Interviewer: The target is a Cyanovirin-N domain-containing protein from Penicillium: MNGTKDLRIQETPWGETILSGQCRYNNNEWDYTYSEMSLDGCLGDEHGNFIWGGHDFTRRARPGSIRFAYEQQTREPILRAELEGDFRGDFSGRDVNLKERIANRGGHLQL

The starting antibody Fv, numbered sequentially along each chain, is: VH: QVQLVQSGAEVKKPGASVKVSCKAFGYTFTDYLLHWVRQAPGQGLEWVGWISRGDGATNYAQKFQGRVTMTRDTSISTAYMELSRLRSDDTAVYYCARLEEDEDGLAIWGQGTMVTVSS VL: DIQMTQSPSSVSASVGDRVTIACRASESISKRLNWYQQRPGKAPQLLIYAASNLGSGVPSRFSGSGSGTDFTLTINSLQPEDFATYYCQQYLTPPATFGGGTKLEIK

Modelled complex:
Amino acid sequence: MNGTKDLRIQETPWGETILSGQCRYNNNEWDYTYSEMSLDGCLGDEHGNFIWGGHDFTRRARPGSIRFAYEQQTREPILRAELEGDFRGDFSGRDVNLKERIANRGGHLQL
Amino acid sequence: QVQLVQSGAEVKKPGASVKVSCKAFGYTFTDYLLHWVRQAPGQGLEWVGWISRGDGATNYAQKFQGRVTMTRDTSISTAYMELSRLRSDDTAVYYCARLEEDEDGLAIWGQGTMVTVSS
Amino acid sequence: DIQMTQSPSSVSASVGDRVTIACRASESISKRLNWYQQRPGKAPQLLIYAASNLGSGVPSRFSGSGSGTDFTLTINSLQPEDFATYYCQQYLTPPATFGGGTKLEIK
């Protein structure tokens, strides 16, 4: 995800997962601004898998299982969660690369 | 019409437990988190936590961890909050509440349950 | 925990007045700030969510503004039914902390 640094997630008291970080807003290497977006606005759970264009994946995740990390070798921004499948209590570990659909556009985290 | 209806007032002695109920009407109970908020007499509001839908998962404010247990019975659309080892500063009105669709705030509240803890 | 500080703790005003209530967070909460009205003996009612959006059925004389750490609730043309206590609440980080409240008394 070009022009971003210090990306992190947190879960709100409303059960919403927020991606936030510092986003470069022009070609100047010093010009960063804070940006955030709701991952529940763009990620869902379909049969226990992350789906882009869905919504509200956090409500389908095992509490406490949602994590974010940069992959050590690739430095790609990876979201991980245990997602509930078609049967109640059937959680499976999943990941998604946020770079697949999220970008920094003029200092804003966006699809 | 969406509505939350709570159990009646309780009087307890220090060291006892209390279990407050919250029955939901007019919506699919398992589609929403149910939150609990309390208010001591003459004091402000305090968020206690929530209980999730399908698996009964909970999220408690740290100050209540170890003393609060939130449960539910989905067959009767009812959530419960149990607070143990009561002390006088647990005297409060206890509310259940949930978010409204498309609003990021607690818009739907129960009528409140007064819990009085006295010697 | 994120502490929410409201000021003033109470205010006395006349019908028709403009009243402004402040709320400050101990760290940035972006726009994740709600305002509630609580009339005596009643459950709270959502007024404003996400710092500036009116809740359903809330009169347009209420407005909210702010981002980051400093937030304001404004009531234009105060009405007798606006006698209540007002609470802010952050919802970025658990626990969903409320401010201490501002009691509005109508002269």

Every structure and effect on binding here is computed, not measured.

Say we engineer H:D104E and L:P94Y into the binder's heavy (H:) and light (L:) chains. Gain, loss, or no real change?

Designer: A predicted gain, so both enter the baseline. In CDR-L3, L:Tyr94 keeps proline's packing on the target's Thr12 and Pro13, adds Glu11, and hydrogen-bonds to Glu11 and the Thr12 backbone. In CDR-H3, H:Glu104 retains the backbone hydrogen bond to target Trp14 but sits near the like-charged Glu16. Tyrosine looks the likelier contributor, though neither change is isolated.

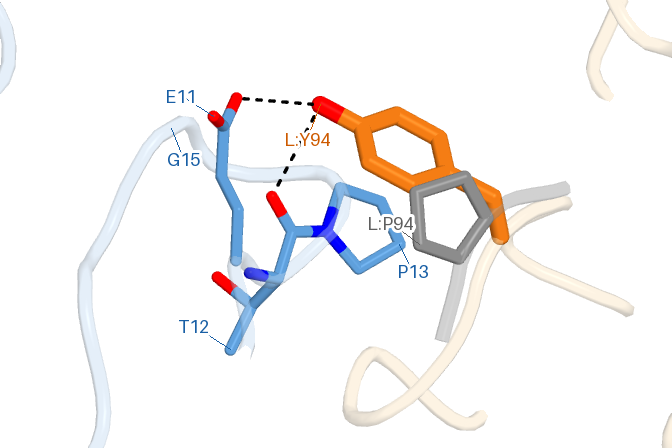
L:P94Y, with the old side chain gray, the new one orange, and target Glu11, Thr12, Pro13 and Gly15 blue. Throughout, dashed lines are the polar contacts of just the one model drawn; the description keeps to bonds found in a majority of the models.

Interviewer: Tell me whether the H:L106F mutant gains or loses affinity.

Designer: It loses a great deal of predicted affinity. H:Leu106 in CDR-H3 rests against target Trp14, and with phenylalanine no reliable binding arrangement emerges. The larger, rigid ring probably doesn't fit.

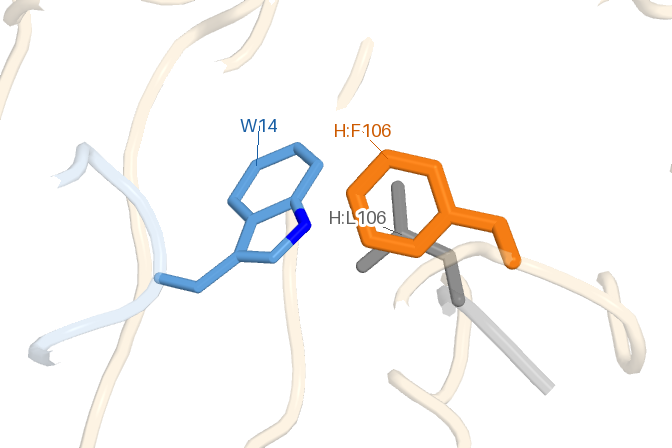
H:L106F beside target Trp14.

Interviewer: Rank H:S52R against the baseline: which binds more strongly?

Designer: The mutant is predicted to be far stronger and becomes the baseline. H:Ser52 in CDR-H2 makes no lasting contact, whereas arginine hydrogen-bonds to the target backbone at Thr58 and Ala61 and lies against Arg59. Its length and hydrogen-bond donors likely suit the carbonyls around this helix end.

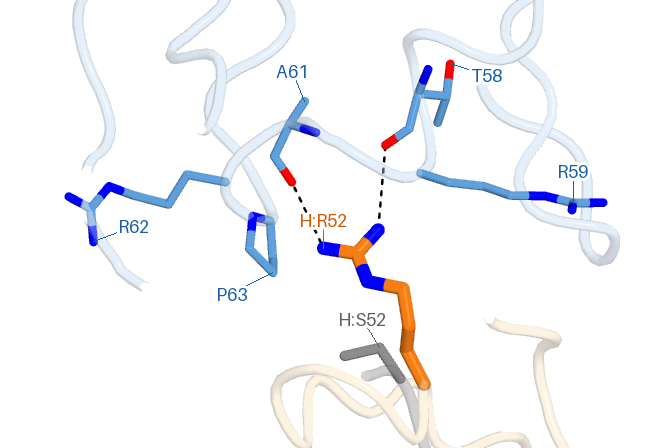
H:S52R with target Thr58, Arg59, Ala61, Arg62 and Pro63.

Interviewer: Would dropping L:R32Y from the panel mean missing a better binder?

Designer: No, modelled binding is about the same, and arginine stays. This CDR-L1 residue forms salt bridges with target Glu16 and Glu36 and touches Ile18. Tyrosine gives up the bridges but packs against Ile18 and Glu36, while L:Ser30 picks up a hydrogen bond to Glu36, which may compensate.

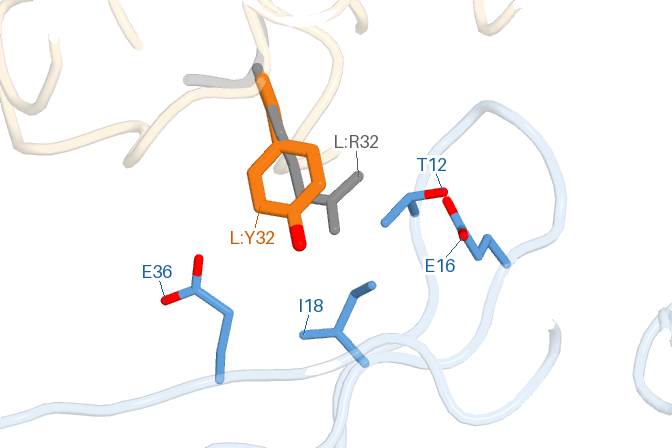
L:R32Y with target Thr12, Glu16, Ile18 and Glu36.

Interviewer: Is H:D55E with L:A96L harmful or helpful to the complex?

Designer: Very harmful, by prediction, leaving no dependable pose. H:Asp55 in CDR-H2 only grazes target Arg88, while L:Ala96 in CDR-L3 nestles against Pro13 and Trp14. Leucine may crowd that pair, but either change could be responsible.

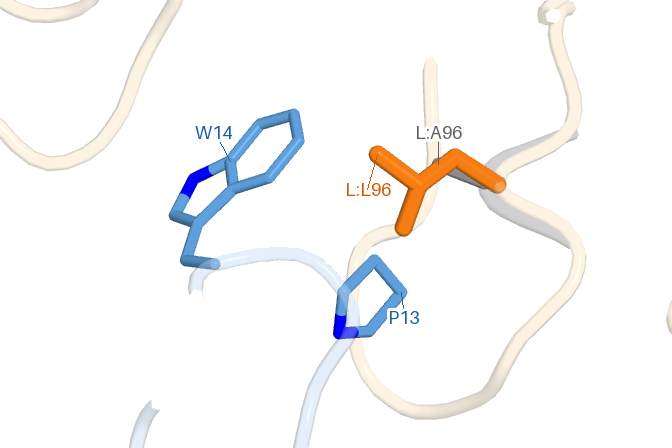
L:A96L laid onto the earlier design's pose, with target Pro13 and Trp14.

Interviewer: Does H:R52W make the association less stable?

Designer: Yes, the computed association is less stable. Tryptophan trades arginine's backbone hydrogen bonds for packing on target Arg62, Pro63 and Phe91. H:Asp55 gains a salt bridge to Arg62, but H:Leu33, H:Trp50 and L:Tyr94 each lose a contact along Thr12 to Trp14. The bulky ring seems to shift the binder.

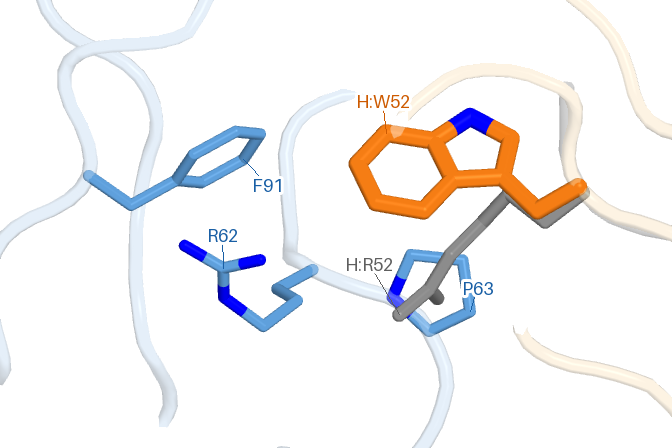
H:R52W with target Arg62, Pro63 and Phe91, the old binder laid onto the new pose.

Interviewer: Say we introduce H:L99A. Gain, loss, or no real change?

Designer: A large predicted loss. H:Leu99 in CDR-H3 presses on target Trp14, and the alanine mutant cannot be placed with confidence. A lone methyl group probably leaves a gap beside the indole ring.

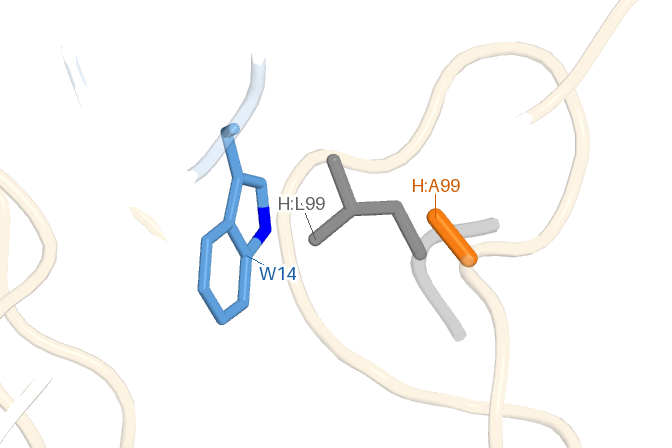
H:L99A beside target Trp14.

Interviewer: Does the mutant carrying H:Y32W and H:G105M gain or lose affinity?

Designer: Its expected affinity falls sharply, and how it would dock is uncertain. H:Tyr32 in CDR-H1 only brushes target Arg59, as H:Gly105 in CDR-H3 does Trp14. Both changes add bulk, and replacing glycine may strain the loop, but their effects can't be separated.

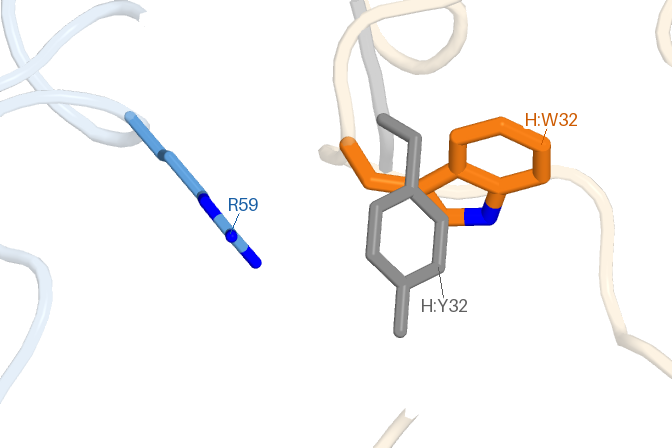
H:Y32W beside target Arg59.

Interviewer: Rank H:L33Y against the baseline.

Designer: The mutant appears stronger in the predictions and is carried forward. H:Leu33 in CDR-H1 packs against target Trp14, whereas tyrosine only skims Trp14, Gly15 and Arg59. H:Arg53 now leans on Arg59 despite their like charges, and H:Asp55 approaches the similarly acidic Glu84. L:Arg32 loses its Glu16 salt bridge, and L:Leu92 its backbone hydrogen bond to Gln10. These contacts don't readily explain the gain.

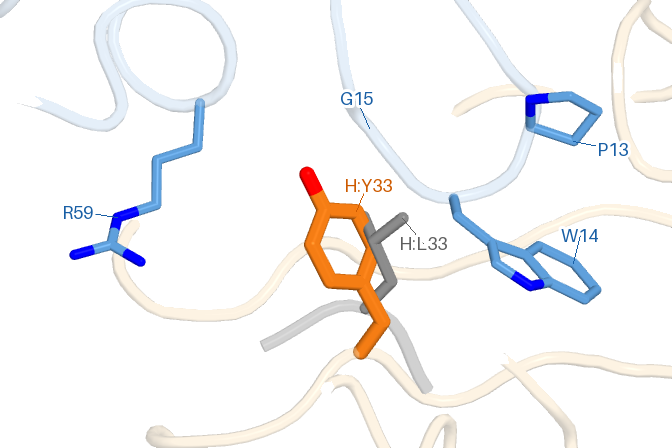
H:L33Y with target Pro13, Trp14, Gly15 and Arg59.

Interviewer: Would dropping L:Q89A mean missing a better binder?

Designer: No, drop it; predicted binding declines steeply. L:Gln89 in CDR-L3 reaches target Trp14, and alanine doesn't. H:Glu103 gains contact with Trp14 and H:Asp55 with Pro63, but H:Arg52 loses its hold on Arg59. Removing one wall of the pocket around Trp14 may unsettle the wider interface.

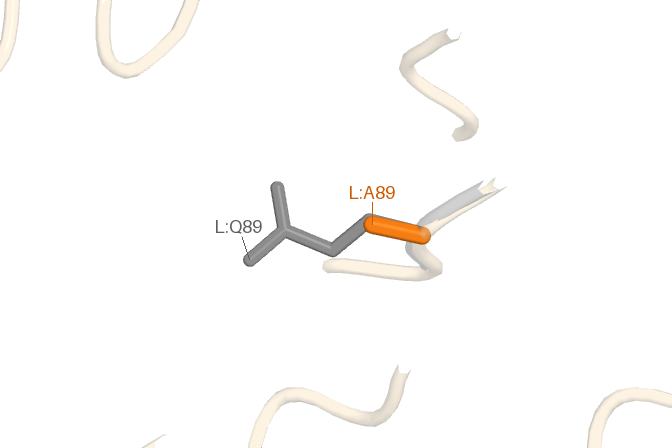
L:Q89A, the old binder laid onto the new pose, with no target residue close enough to draw.

Interviewer: Is L:A96V harmful or helpful?

Designer: Neither; it is modelled as roughly neutral, so alanine stays. Valine touches target Pro13 and Trp14 just as alanine does, although L:Tyr94 loses its hydrogen bond to Glu11. There seems to be room for a little more bulk, without benefit.

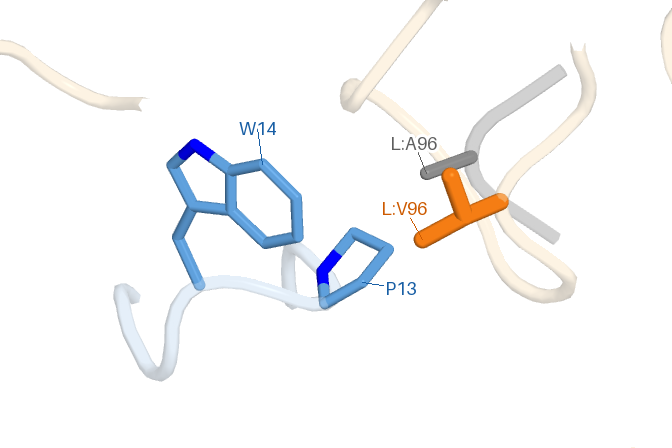
L:A96V with target Pro13 and Trp14.

Interviewer: Do L:Y91N and L:Y94F together make the association less stable?

Designer: Yes, far less stable, as computed. In CDR-L3, L:Asn91 still meets target Trp14, but without tyrosine's broad ring. L:Phe94, lacking the hydroxyl, keeps its packing on Thr12 and Pro13 but neither hydrogen bond. H:Trp50 and H:Arg52 also lose bonds to the target backbone, which new links from H:Asp31 to Arg88 and H:Tyr33 to Glu11 apparently can't offset. Neither change can be singled out.

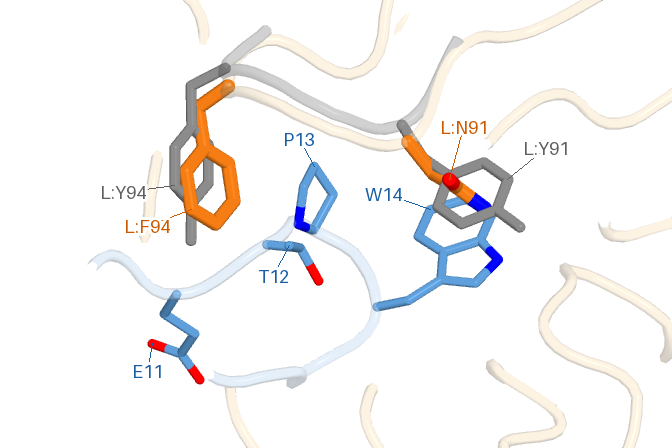
L:Y94F and L:Y91N with target Glu11, Thr12, Pro13 and Trp14, the old binder laid onto the new pose.

Interviewer: Say we put H:L99A into the baseline now that it carries H:Tyr33. Gain, loss, or no real change?

Designer: Again a large predicted loss. Without leucine against target Trp14 there is no convincing pose, so the tyrosine doesn't appear to replace that hydrophobic support.

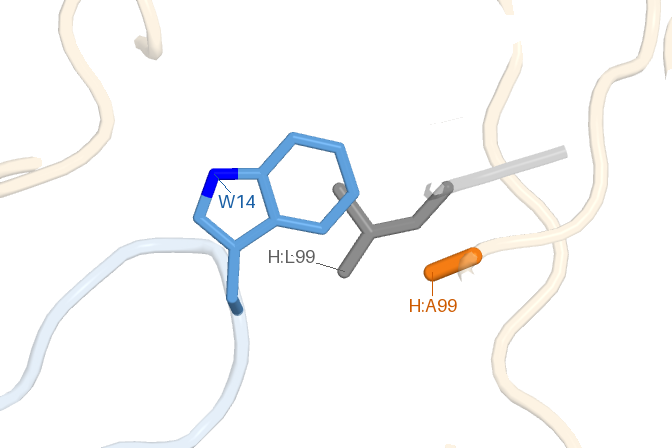
H:L99A with target Trp14.

Interviewer: Tell me whether H:Y33E gains or loses affinity.

Designer: It loses predicted affinity. Tyrosine's glancing contacts with target Trp14, Gly15 and Arg59 give way to faint ones with Pro13 and Trp14, and L:Tyr94 loses its hydrogen bond to Glu11. A carboxylate may be poorly suited to these largely nonpolar neighbours.

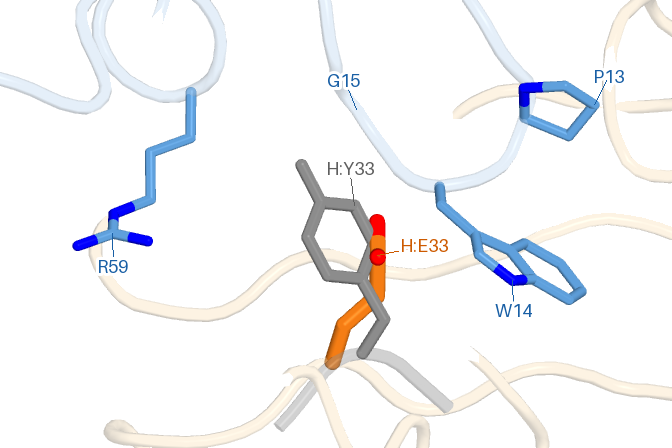
H:Y33E with target Pro13, Trp14, Gly15 and Arg59.

Interviewer: Rank H:W50V plus H:G105Y against the baseline.

Designer: The baseline is expected to bind far more strongly. H:Trp50 in CDR-H2 hydrogen-bonds to the backbone of target Pro13, which valine's side chain cannot do. H:Tyr105, like glycine, hardly meets Trp14. H:Arg52 exchanges its Thr58 and Arg59 contacts for a salt bridge to Glu11, suggesting a rearrangement that either change could cause.

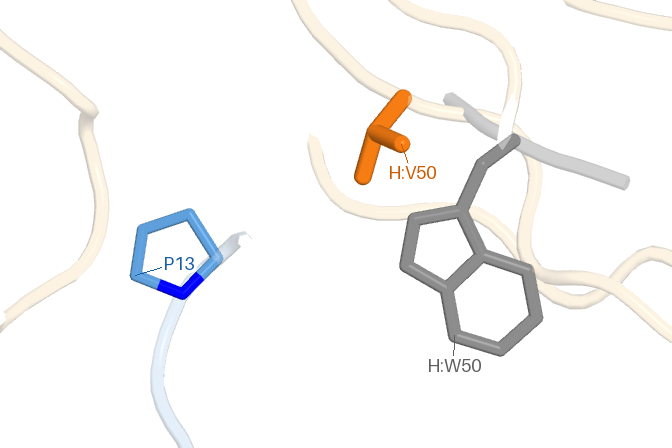
H:W50V beside target Pro13.

Interviewer: Would dropping H:R52E mean missing a better binder?

Designer: No, modelled binding is far weaker. In the baseline, H:Arg52 bonds to the backbone of target Thr58, Arg59 and Ala61 and lies against Arg59 and Pro63. Glutamate yields no trustworthy pose, probably because it is shorter and cannot donate hydrogen bonds to carbonyls.

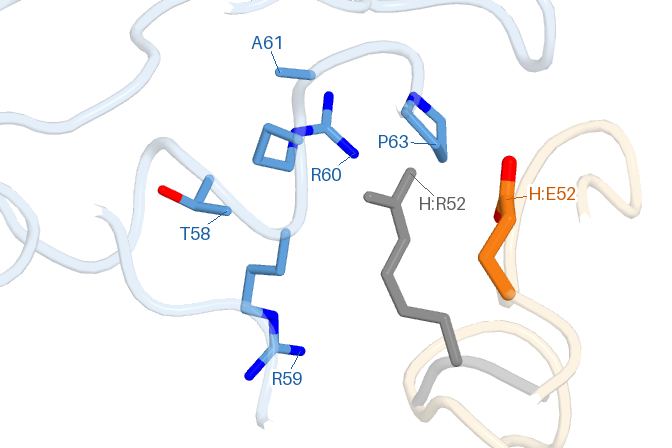
H:R52E with target Thr58, Arg59, Arg60, Ala61 and Pro63.

Interviewer: Which design comes out best overall?

Designer: The one carrying H:L33Y, H:S52R, H:D104E and L:P94Y. It has a confidently modelled interface and is predicted to bind far better than the start. Its sequence is: VH: QVQLVQSGAEVKKPGASVKVSCKAFGYTFTDYYLHWVRQAPGQGLEWVGWIRRGDGATNYAQKFQGRVTMTRDTSISTAYMELSRLRSDDTAVYYCARLEEDEEGLAIWGQGTMVTVSS VL: DIQMTQSPSSVSASVGDRVTIACRASESISKRLNWYQQRPGKAPQLLIYAASNLGSGVPSRFSGSGSGTDFTLTINSLQPEDFATYYCQQYLTYPATFGGGTKLEIK

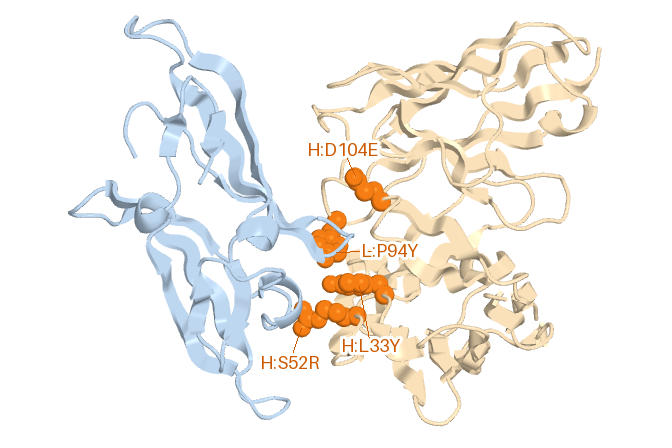
The whole final complex, target pale blue and binder pale orange, with side chains that differ from the start as orange spheres.

Interviewer: What does this target want from a binder?

Designer: The predictions favor a close fit around target Trp14, provided by H:His35, H:Leu99, H:Leu106, L:Gln89, L:Tyr91 and a small side chain at L:96. They also favor hydrogen-bond donors facing the target backbone, most clearly arginine at H:52 for Thr58, Arg59 and Ala61. H:Trp50 and L:Tyr94 appear to do likewise for Pro13 and Thr12, though that evidence comes from paired changes. Tyrosine is preferred at H:33, while L:32 accepts arginine or tyrosine. The predictions argue against trimming H:Leu99 or L:Gln89 to alanine, putting a large ring at H:106 or H:52, and placing an acid at H:33 or H:52.